Engineer: The target is 50S ribosomal protein L25 from Alphaproteobacteria, possibly one domain of it: MSEITFNANLREKAGKGAARACRREGRIPAVIYGGKKNAVNISLHPVELEKALDLRDFYKSVITISLNGKSEKVVCKDVQFDPVSDMPIHVDFMRN
The starting nanobody is: EVQLVESGGGLVQAGGSLRLSCVASGIGASLYWAAWYRQPPGNERDWVATIFGGETFYADSVKGRFTVSRDNAKNTLYLQMNSLEPEDTATYYCWDIWNYIWGQGTLVTVSS

The two are predicted to dock like this:
Amino acid sequence: MSEITFNANLREKAGKGAARACRREGRIPAVIYGGKKNAVNISLHPVELEKALDLRDFYKSVITISLNGKSEKVVCKDVQFDPVSDMPIHVDFMRN
Amino acid sequence: EVQLVESGGGLVQAGGSLRLSCVASGIGASLYWAAWYRQPPGNERDWVATIFGGETFYADSVKGRFTVSRDNAKNTLYLQMNSLEPEDTATYYCWDIWNYIWGQGTLVTVSS
């Protein structure tokens, strides 16, 4: 499996307004859920996600999310893509 | 590689208008997700406007005065600046968010 790390930022809000704010700021909204912990809303850098999506086994890879100097191991469960540009616009991660 | 070149800056009187251009070249150049930032003299780089496809976003300080747009055929991002104020004086930068590329900047000076 490939080693993938995303440098993420915490988001205070979820929902449609929060996703639009991420697009304004040039970041991609994501969520981390599962593992018997509360869901965490984060944002990702587009260039890091673009590189990772080129990997053949991306959806099977264990991903390290670096957030506030701490790390979590996750697996990507879904990516929503913009139908016009094919750019990713939201990512779902589940704790590994 | 993508390269961005800004142009259209200059000296203008308060109340005047300028149109800035940012021309993208290279493979993958589209400016579909791009932004304008500005750096006033001696200050940090401040966000001005973002475009994502057909969606546009503006800082409160420029809302109603500035318009961002894109010409896909020319791979060019525009910033139309109307009703300019001395506080708009800055070097204006184009940012290709997806490719993470900044241009060199173009200086805008607004005199009172």
Both the structures and the binding outcomes here are computed from modeled complexes of target and binder, not measured; residues are numbered straight along each chain.

Engineer: Take Y32V/F52H, in CDR1 and CDR2. Might this candidate be expected to bind the target more poorly?

Analyst: Yes, far poorer binding is predicted, so the starting design remains the incumbent. Its Y32 hydrogen-bonds to target D82 and packs against V84, S85 and M87, while F52 rests on target R23. With both swaps, the model finds no reliable placement. Valine is smaller than tyrosine and has no hydroxyl, which probably hurts, but the two swaps aren't separated.

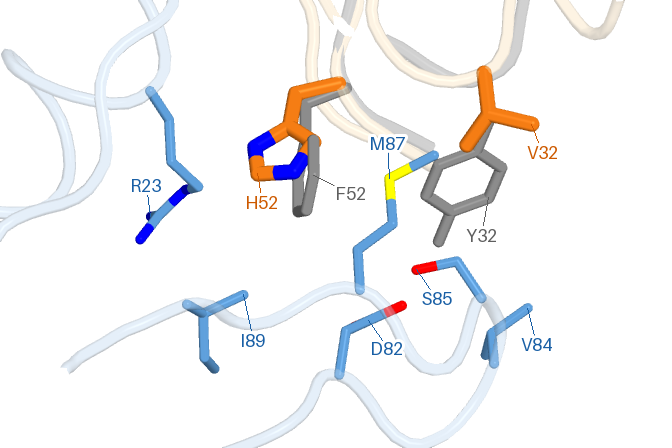
Y32V/F52H laid onto the earlier design's pose, near target residues R23, D82, V84, S85 and M87, with the old side chains gray, the new ones orange and the target's residues blue. The close-ups each come from a single predicted structure, whose polar contacts are dashed; a bond that most other predictions lack is treated as absent in the text.

Engineer: Next is F57W/Y100D, in CDR2 and CDR3. Should it be considered a gain-of-binding variant?

Analyst: Yes, it is predicted to gain binding, and both swaps carry forward. F57 packs on target R20, R23 and R24; W57 keeps R20 and R24 but loses R23. Y100 has no steady contact, whereas D100 settles against target V47. Tryptophan offers another broad aromatic face for the arginines, but these contacts don't clearly explain the gain.

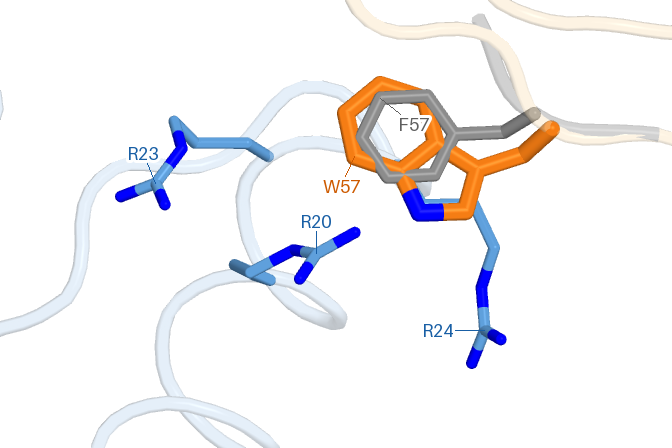
F57W beside target residues R20, R23 and R24.

Engineer: Evaluate Y32F/W57F/W98Y: better binder, worse binder, or equivalent?

Analyst: Worse binder, by prediction; the incumbent stays. F32 loses the hydrogen bond to target D82 and the contact with V84, keeping S85 and M87. F57 regains R23 alongside R20 and R24. In CDR3, W98 packs on target P46, E50, M87 and P88; Y98 hydrogen-bonds to E50 but gives up both prolines. The lost hydroxyl at 32 and the smaller ring at 98 may both contribute.

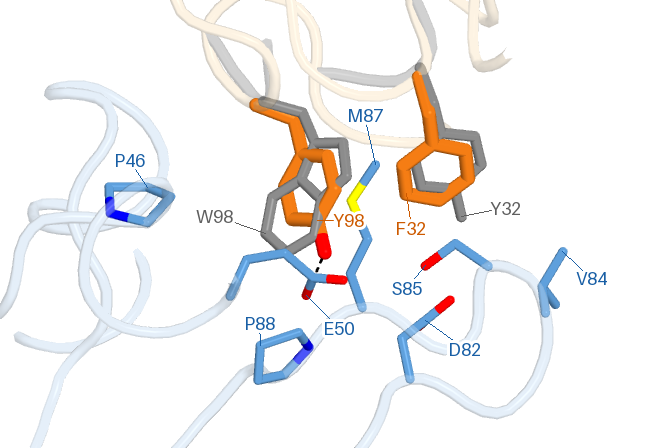
W98Y and Y32F near target residues P46, E50, D82, V84, S85, M87 and P88.

Engineer: Can I order F52N/W98R/N99R without worrying about losing binding?

Analyst: Yes, the prediction is improved binding, and all three swaps join the incumbent. R98 forms a salt bridge with target E50 and still packs on E50 and M87, though it leaves P46 and P88. N52 has only a marginal contact with R23, and position 99 stays marginal against V47. Elsewhere, W57 regains R23, while Y32 loses D82 and V84. Pairing a positive side chain with acidic E50 is the likeliest benefit, though the swaps were made together.

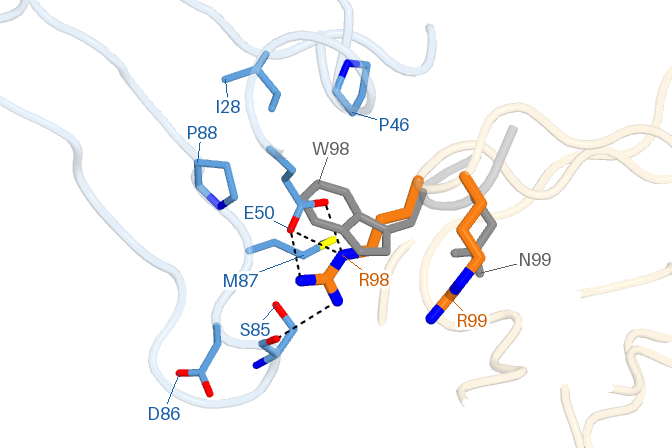
W98R and N99R near target residues P46, E50, S85, D86, M87 and P88.

Engineer: Now E55Y/W57L/R98Y, spanning CDR2 and CDR3. Might it be expected to bind more poorly?

Analyst: Yes, much poorer binding is predicted, and the incumbent is unchanged. E55 makes a salt bridge with target R20 and R23, W57 packs on R20, R23 and R24, and R98 pairs with E50. The variant has no dependable modeled pose. Its swaps remove two charged side chains and one aromatic, a plausible combined cost that can't be divided among them.

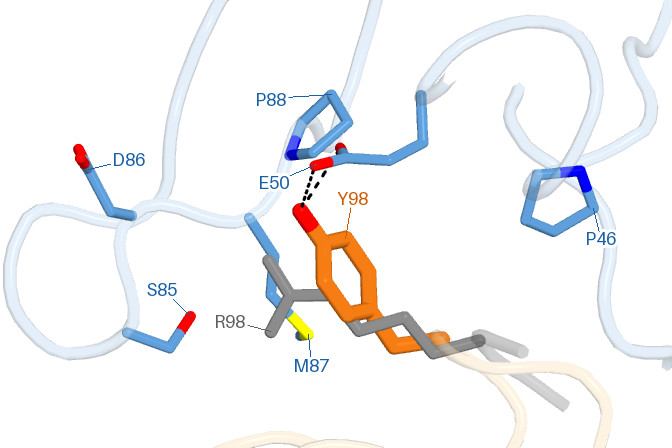
R98Y near target residues P46, E50, S85, D86, M87 and P88.

Engineer: Should S30N/Y32W, both in CDR1, be considered a gain-of-binding variant?

Analyst: Yes, a gain is predicted, and both swaps carry forward. Position 30 has no steady target contact before or after. Y32 packs on target S85 and M87; W32 packs on V84 and S85 instead. Tryptophan's larger aromatic surface may suit this patch, but the contacts shift more than they grow, so the explanation is tentative.

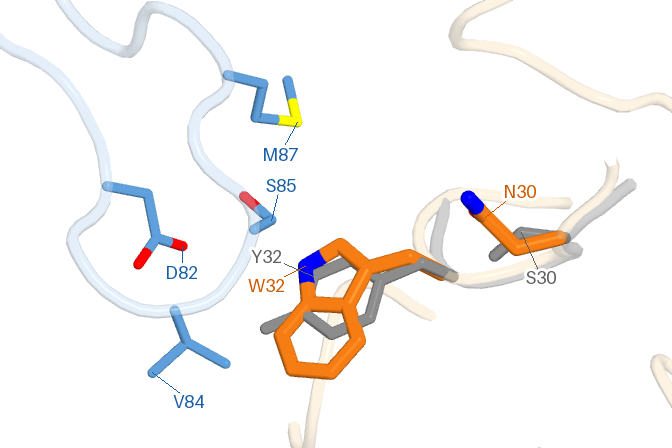
Y32W and S30N near target residues D82, V84, S85 and M87.

Engineer: Evaluate W33Q/R98I: better binder, worse binder, or equivalent?

Analyst: A far worse binder, as predicted; the incumbent holds. W33 in CDR1 packs across target R23, G26, R27, I28, P46 and M87, and its side chain hydrogen-bonds to the backbone of R23. R98 packs on E50 and M87, forms the salt bridge with E50 and bonds to the backbone of S85. No trustworthy pose remains to show what replaces these contacts. Glutamine lacks tryptophan's aromatic bulk and isoleucine lacks arginine's charge, so either swap could be costly.

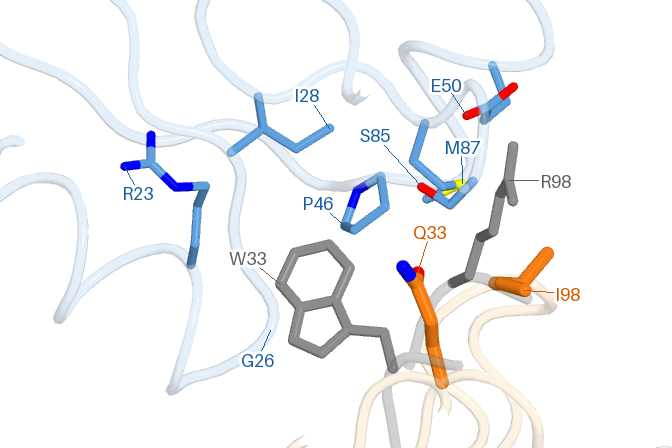
W33Q and R98I near target residues R23, G26, I28, P46, E50, S85 and M87.

Engineer: Can I order N52D/R98L/D100V without worrying about losing binding?

Analyst: No, binding is predicted to drop sharply, and the incumbent stays. N52 barely meets target R23, R98 holds E50, and D100 packs on V47. The model can't place the variant with confidence. Leucine can't replace arginine's charge pairing with E50, a likely part of the loss; the shares of N52D and D100V are unknown.

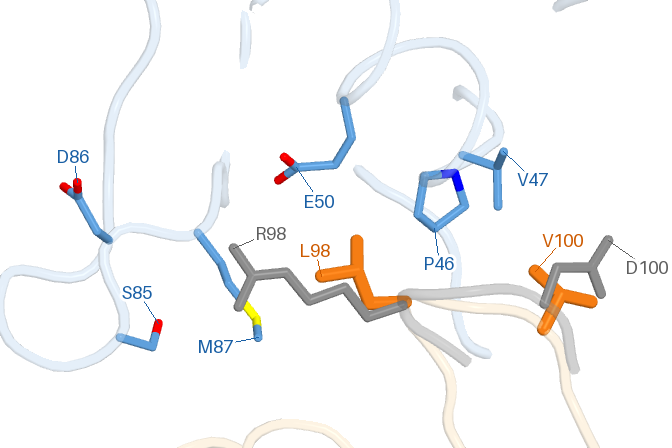
R98L and D100V near target residues P46, V47, E50, S85, D86 and M87.

Engineer: Might T50V/R98Y/R99K be expected to bind more poorly?

Analyst: Yes, poorer binding is expected, though not the collapse predicted for the previous candidate; the incumbent stays. In CDR2, T50 packs on target R24 and its side chain hydrogen-bonds to that residue's backbone. V50 keeps only slight contact with R23 and R24. Y98 packs on P46, E50, M87 and P88 but loses the salt bridge, while K99 forms a new one with E50. W32 also gains M87, and the backbone of T56 bonds to R20. Those gains don't appear to offset the lost polar contacts at 50 and 98.

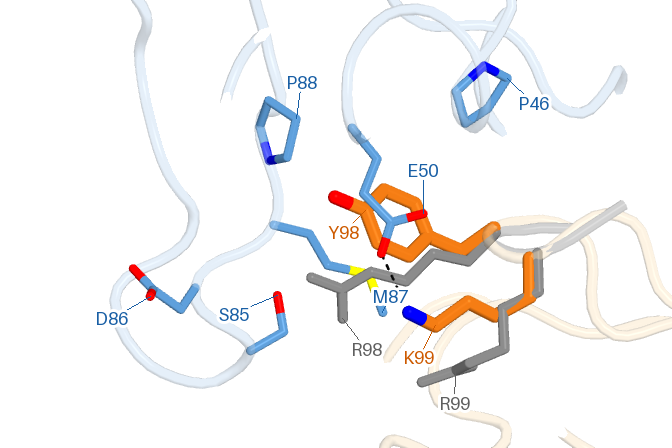
R98Y and R99K near target residues P46, E50, S85, D86, M87 and P88.

Engineer: Should E55Y/D100G be considered a gain-of-binding variant?

Analyst: No, a large loss is predicted, and nothing carries forward. E55 bridges target R20 and R23, and D100 packs on V47; the variant yields no settled pose. Tyrosine has no negative charge to offer the two arginines, the likelier problem, but D100G may contribute.

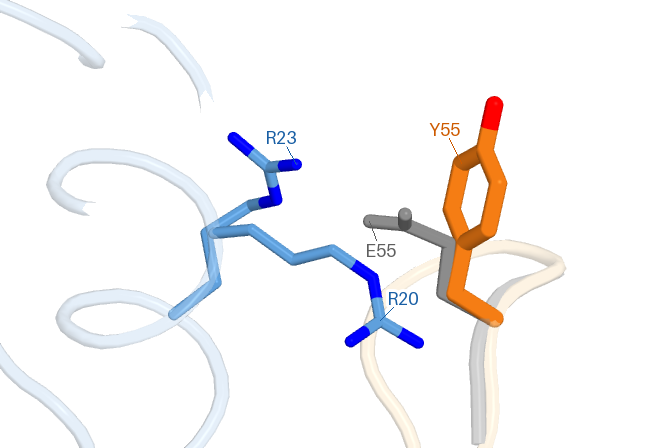
E55Y laid onto the earlier design's pose, beside target residues R20 and R23.

Engineer: Evaluate T50V/N52D/R98Y: better binder, worse binder, or equivalent?

Analyst: Far worse binder, according to the prediction; the incumbent remains. T50's bond to the R24 backbone and R98's salt bridge with E50 are both at stake, while N52 contributes little contact. No pose is reliable enough to compare. Valine can't hydrogen-bond through its side chain and tyrosine lacks arginine's charge, so both may hurt. N52D puts a negative charge near R23 without any evident rescue.

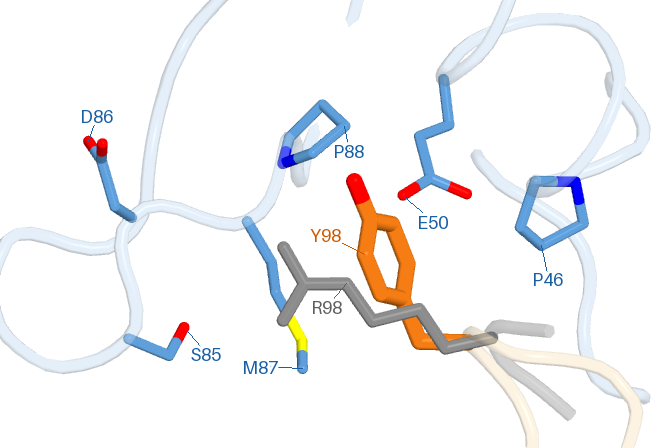
R98Y near target residues P46, E50, S85, D86, M87 and P88.

Engineer: Can I order E55P/I97L without worrying about losing binding?

Analyst: No, a severe drop is predicted, leaving the incumbent in place. E55 supplies the salt bridge to target R20 and R23; I97, in CDR3, packs on G26. The variant's pose is unresolved. Proline removes the charge, a probable cause, whereas leucine is a milder change whose effect isn't isolated.

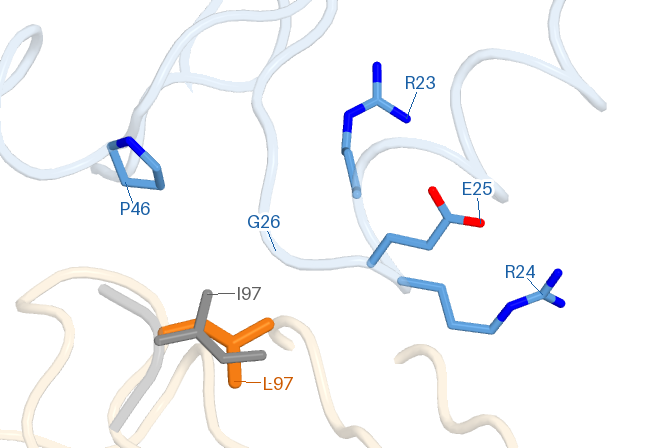
I97L near target residues R23, R24, E25, G26 and P46.

Engineer: Might W57F/I97V be expected to bind more poorly?

Analyst: No; binding is predicted to be about the same, and the incumbent is kept. F57 packs on target R20, R23 and R24 just as W57 does, and V97 still packs on G26. Phenylalanine preserves an aromatic face and valine a compact greasy side chain, which fits the unchanged contacts.

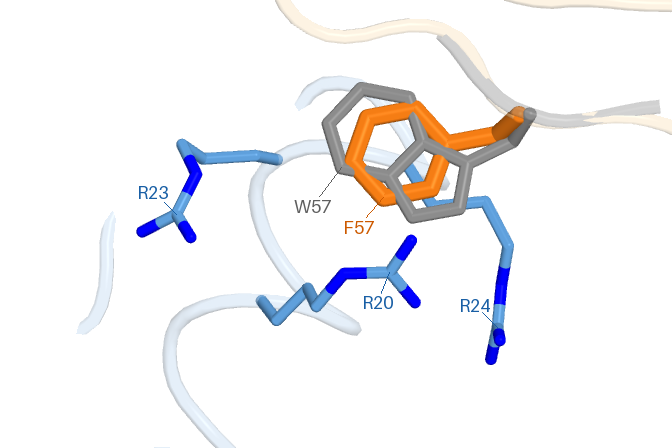
W57F beside target residues R20, R23 and R24.

Engineer: Should T50N/E55D/R98Y be considered a gain-of-binding variant?

Analyst: No, it is predicted to lose binding heavily, and the incumbent stands. The positions involved contact the R24 backbone, the R20 and R23 pair, and E50. No firm pose emerges. E55D keeps the negative charge on a shorter side chain, so charge loss there can't be the explanation; losing R98's charge may be, but T50N is also present.

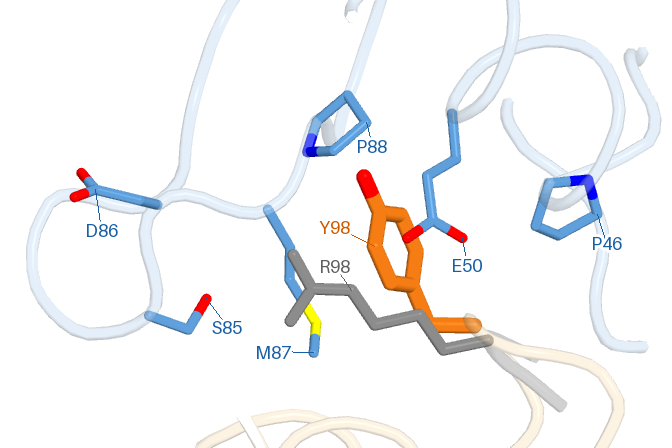
R98Y near target residues P46, E50, S85, D86, M87 and P88.

Engineer: Evaluate E55R/W57F/R99M: better binder, worse binder, or equivalent?

Analyst: Much worse binder, the model predicts, so the incumbent doesn't change. E55R puts a positive charge where the target presents R20 and R23, and repulsion is the likeliest reason. W57F looked neutral alongside I97V, and R99 only grazes V47. Still, the pose is uncertain and the swaps came together.

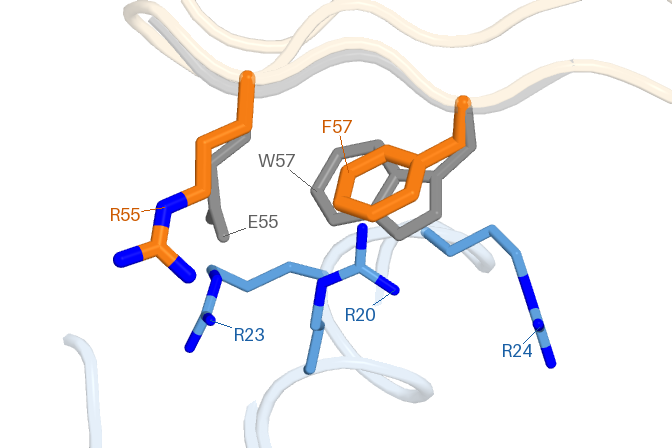
W57F and E55R laid onto the earlier design's pose, near target residues R20, R23 and R24.

Engineer: Can I order N52D/I97Q/R98M without worrying about losing binding?

Analyst: No, binding is predicted to fall steeply, and the incumbent is retained. I97 packs on target G26, and R98 holds E50 and the S85 backbone; no confident arrangement replaces them. Methionine can't form the salt bridge, and polar glutamine may suit I97's spot poorly. N52D again can't be judged alone.

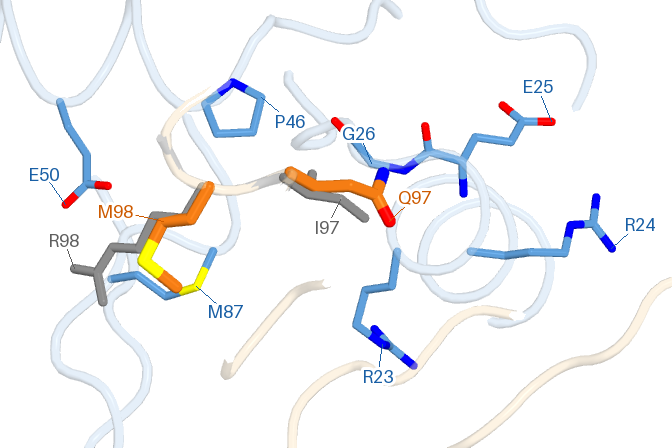
R98M and I97Q laid onto the earlier design's pose, near target residues R23, R24, E25, G26, P46, E50 and M87.

Engineer: With that last candidate settled, which design stands?

Analyst: The one carrying S30N/Y32W/F52N/F57W/W98R/N99R/Y100D. It is predicted to bind far better than the start, with moderate confidence in its modeled interface.
The final sequence is: EVQLVESGGGLVQAGGSLRLSCVASGIGANLWWAAWYRQPPGNERDWVATINGGETWYADSVKGRFTVSRDNAKNTLYLQMNSLEPEDTATYYCWDIRRDIWGQGTLVTVSS

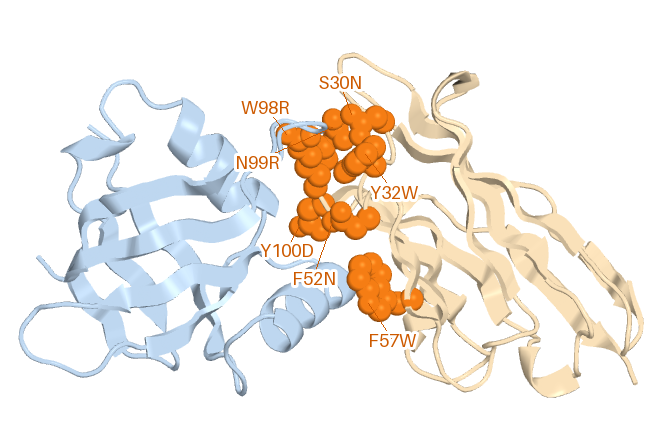
The whole final complex, with the target pale blue, the binder pale orange and the side chains that differ from the start shown as orange spheres.

Engineer: What does this target want from a binder?

Analyst: The predictions favor charge pairing at two places. Position 55 meets target R20 and R23, and glutamate is the choice to keep: tyrosine, proline, arginine and even aspartate all appear in far worse candidates, though never alone. Position 98 faces E50, where arginine is favored; every later candidate replacing it is predicted worse, again always with companions.

Aromatics matter too. Keep W33, which covers the most target residues; its only replacement, glutamine, came with the loss of R98. At 57, tryptophan or phenylalanine seems to serve against the arginines, while leucine appears only in a failed combination. At 32, tryptophan is favored over tyrosine, with S30N's share unresolved.

Keep T50 for its bond to the R24 backbone, and a small greasy residue at 97, where valine looks as good as isoleucine. D100 arrived with a predicted gain, but its own contribution is unproven. Avoid stripping charge from 55 or 98, and be wary of N52D, which appears only in far worse candidates, each also missing R98.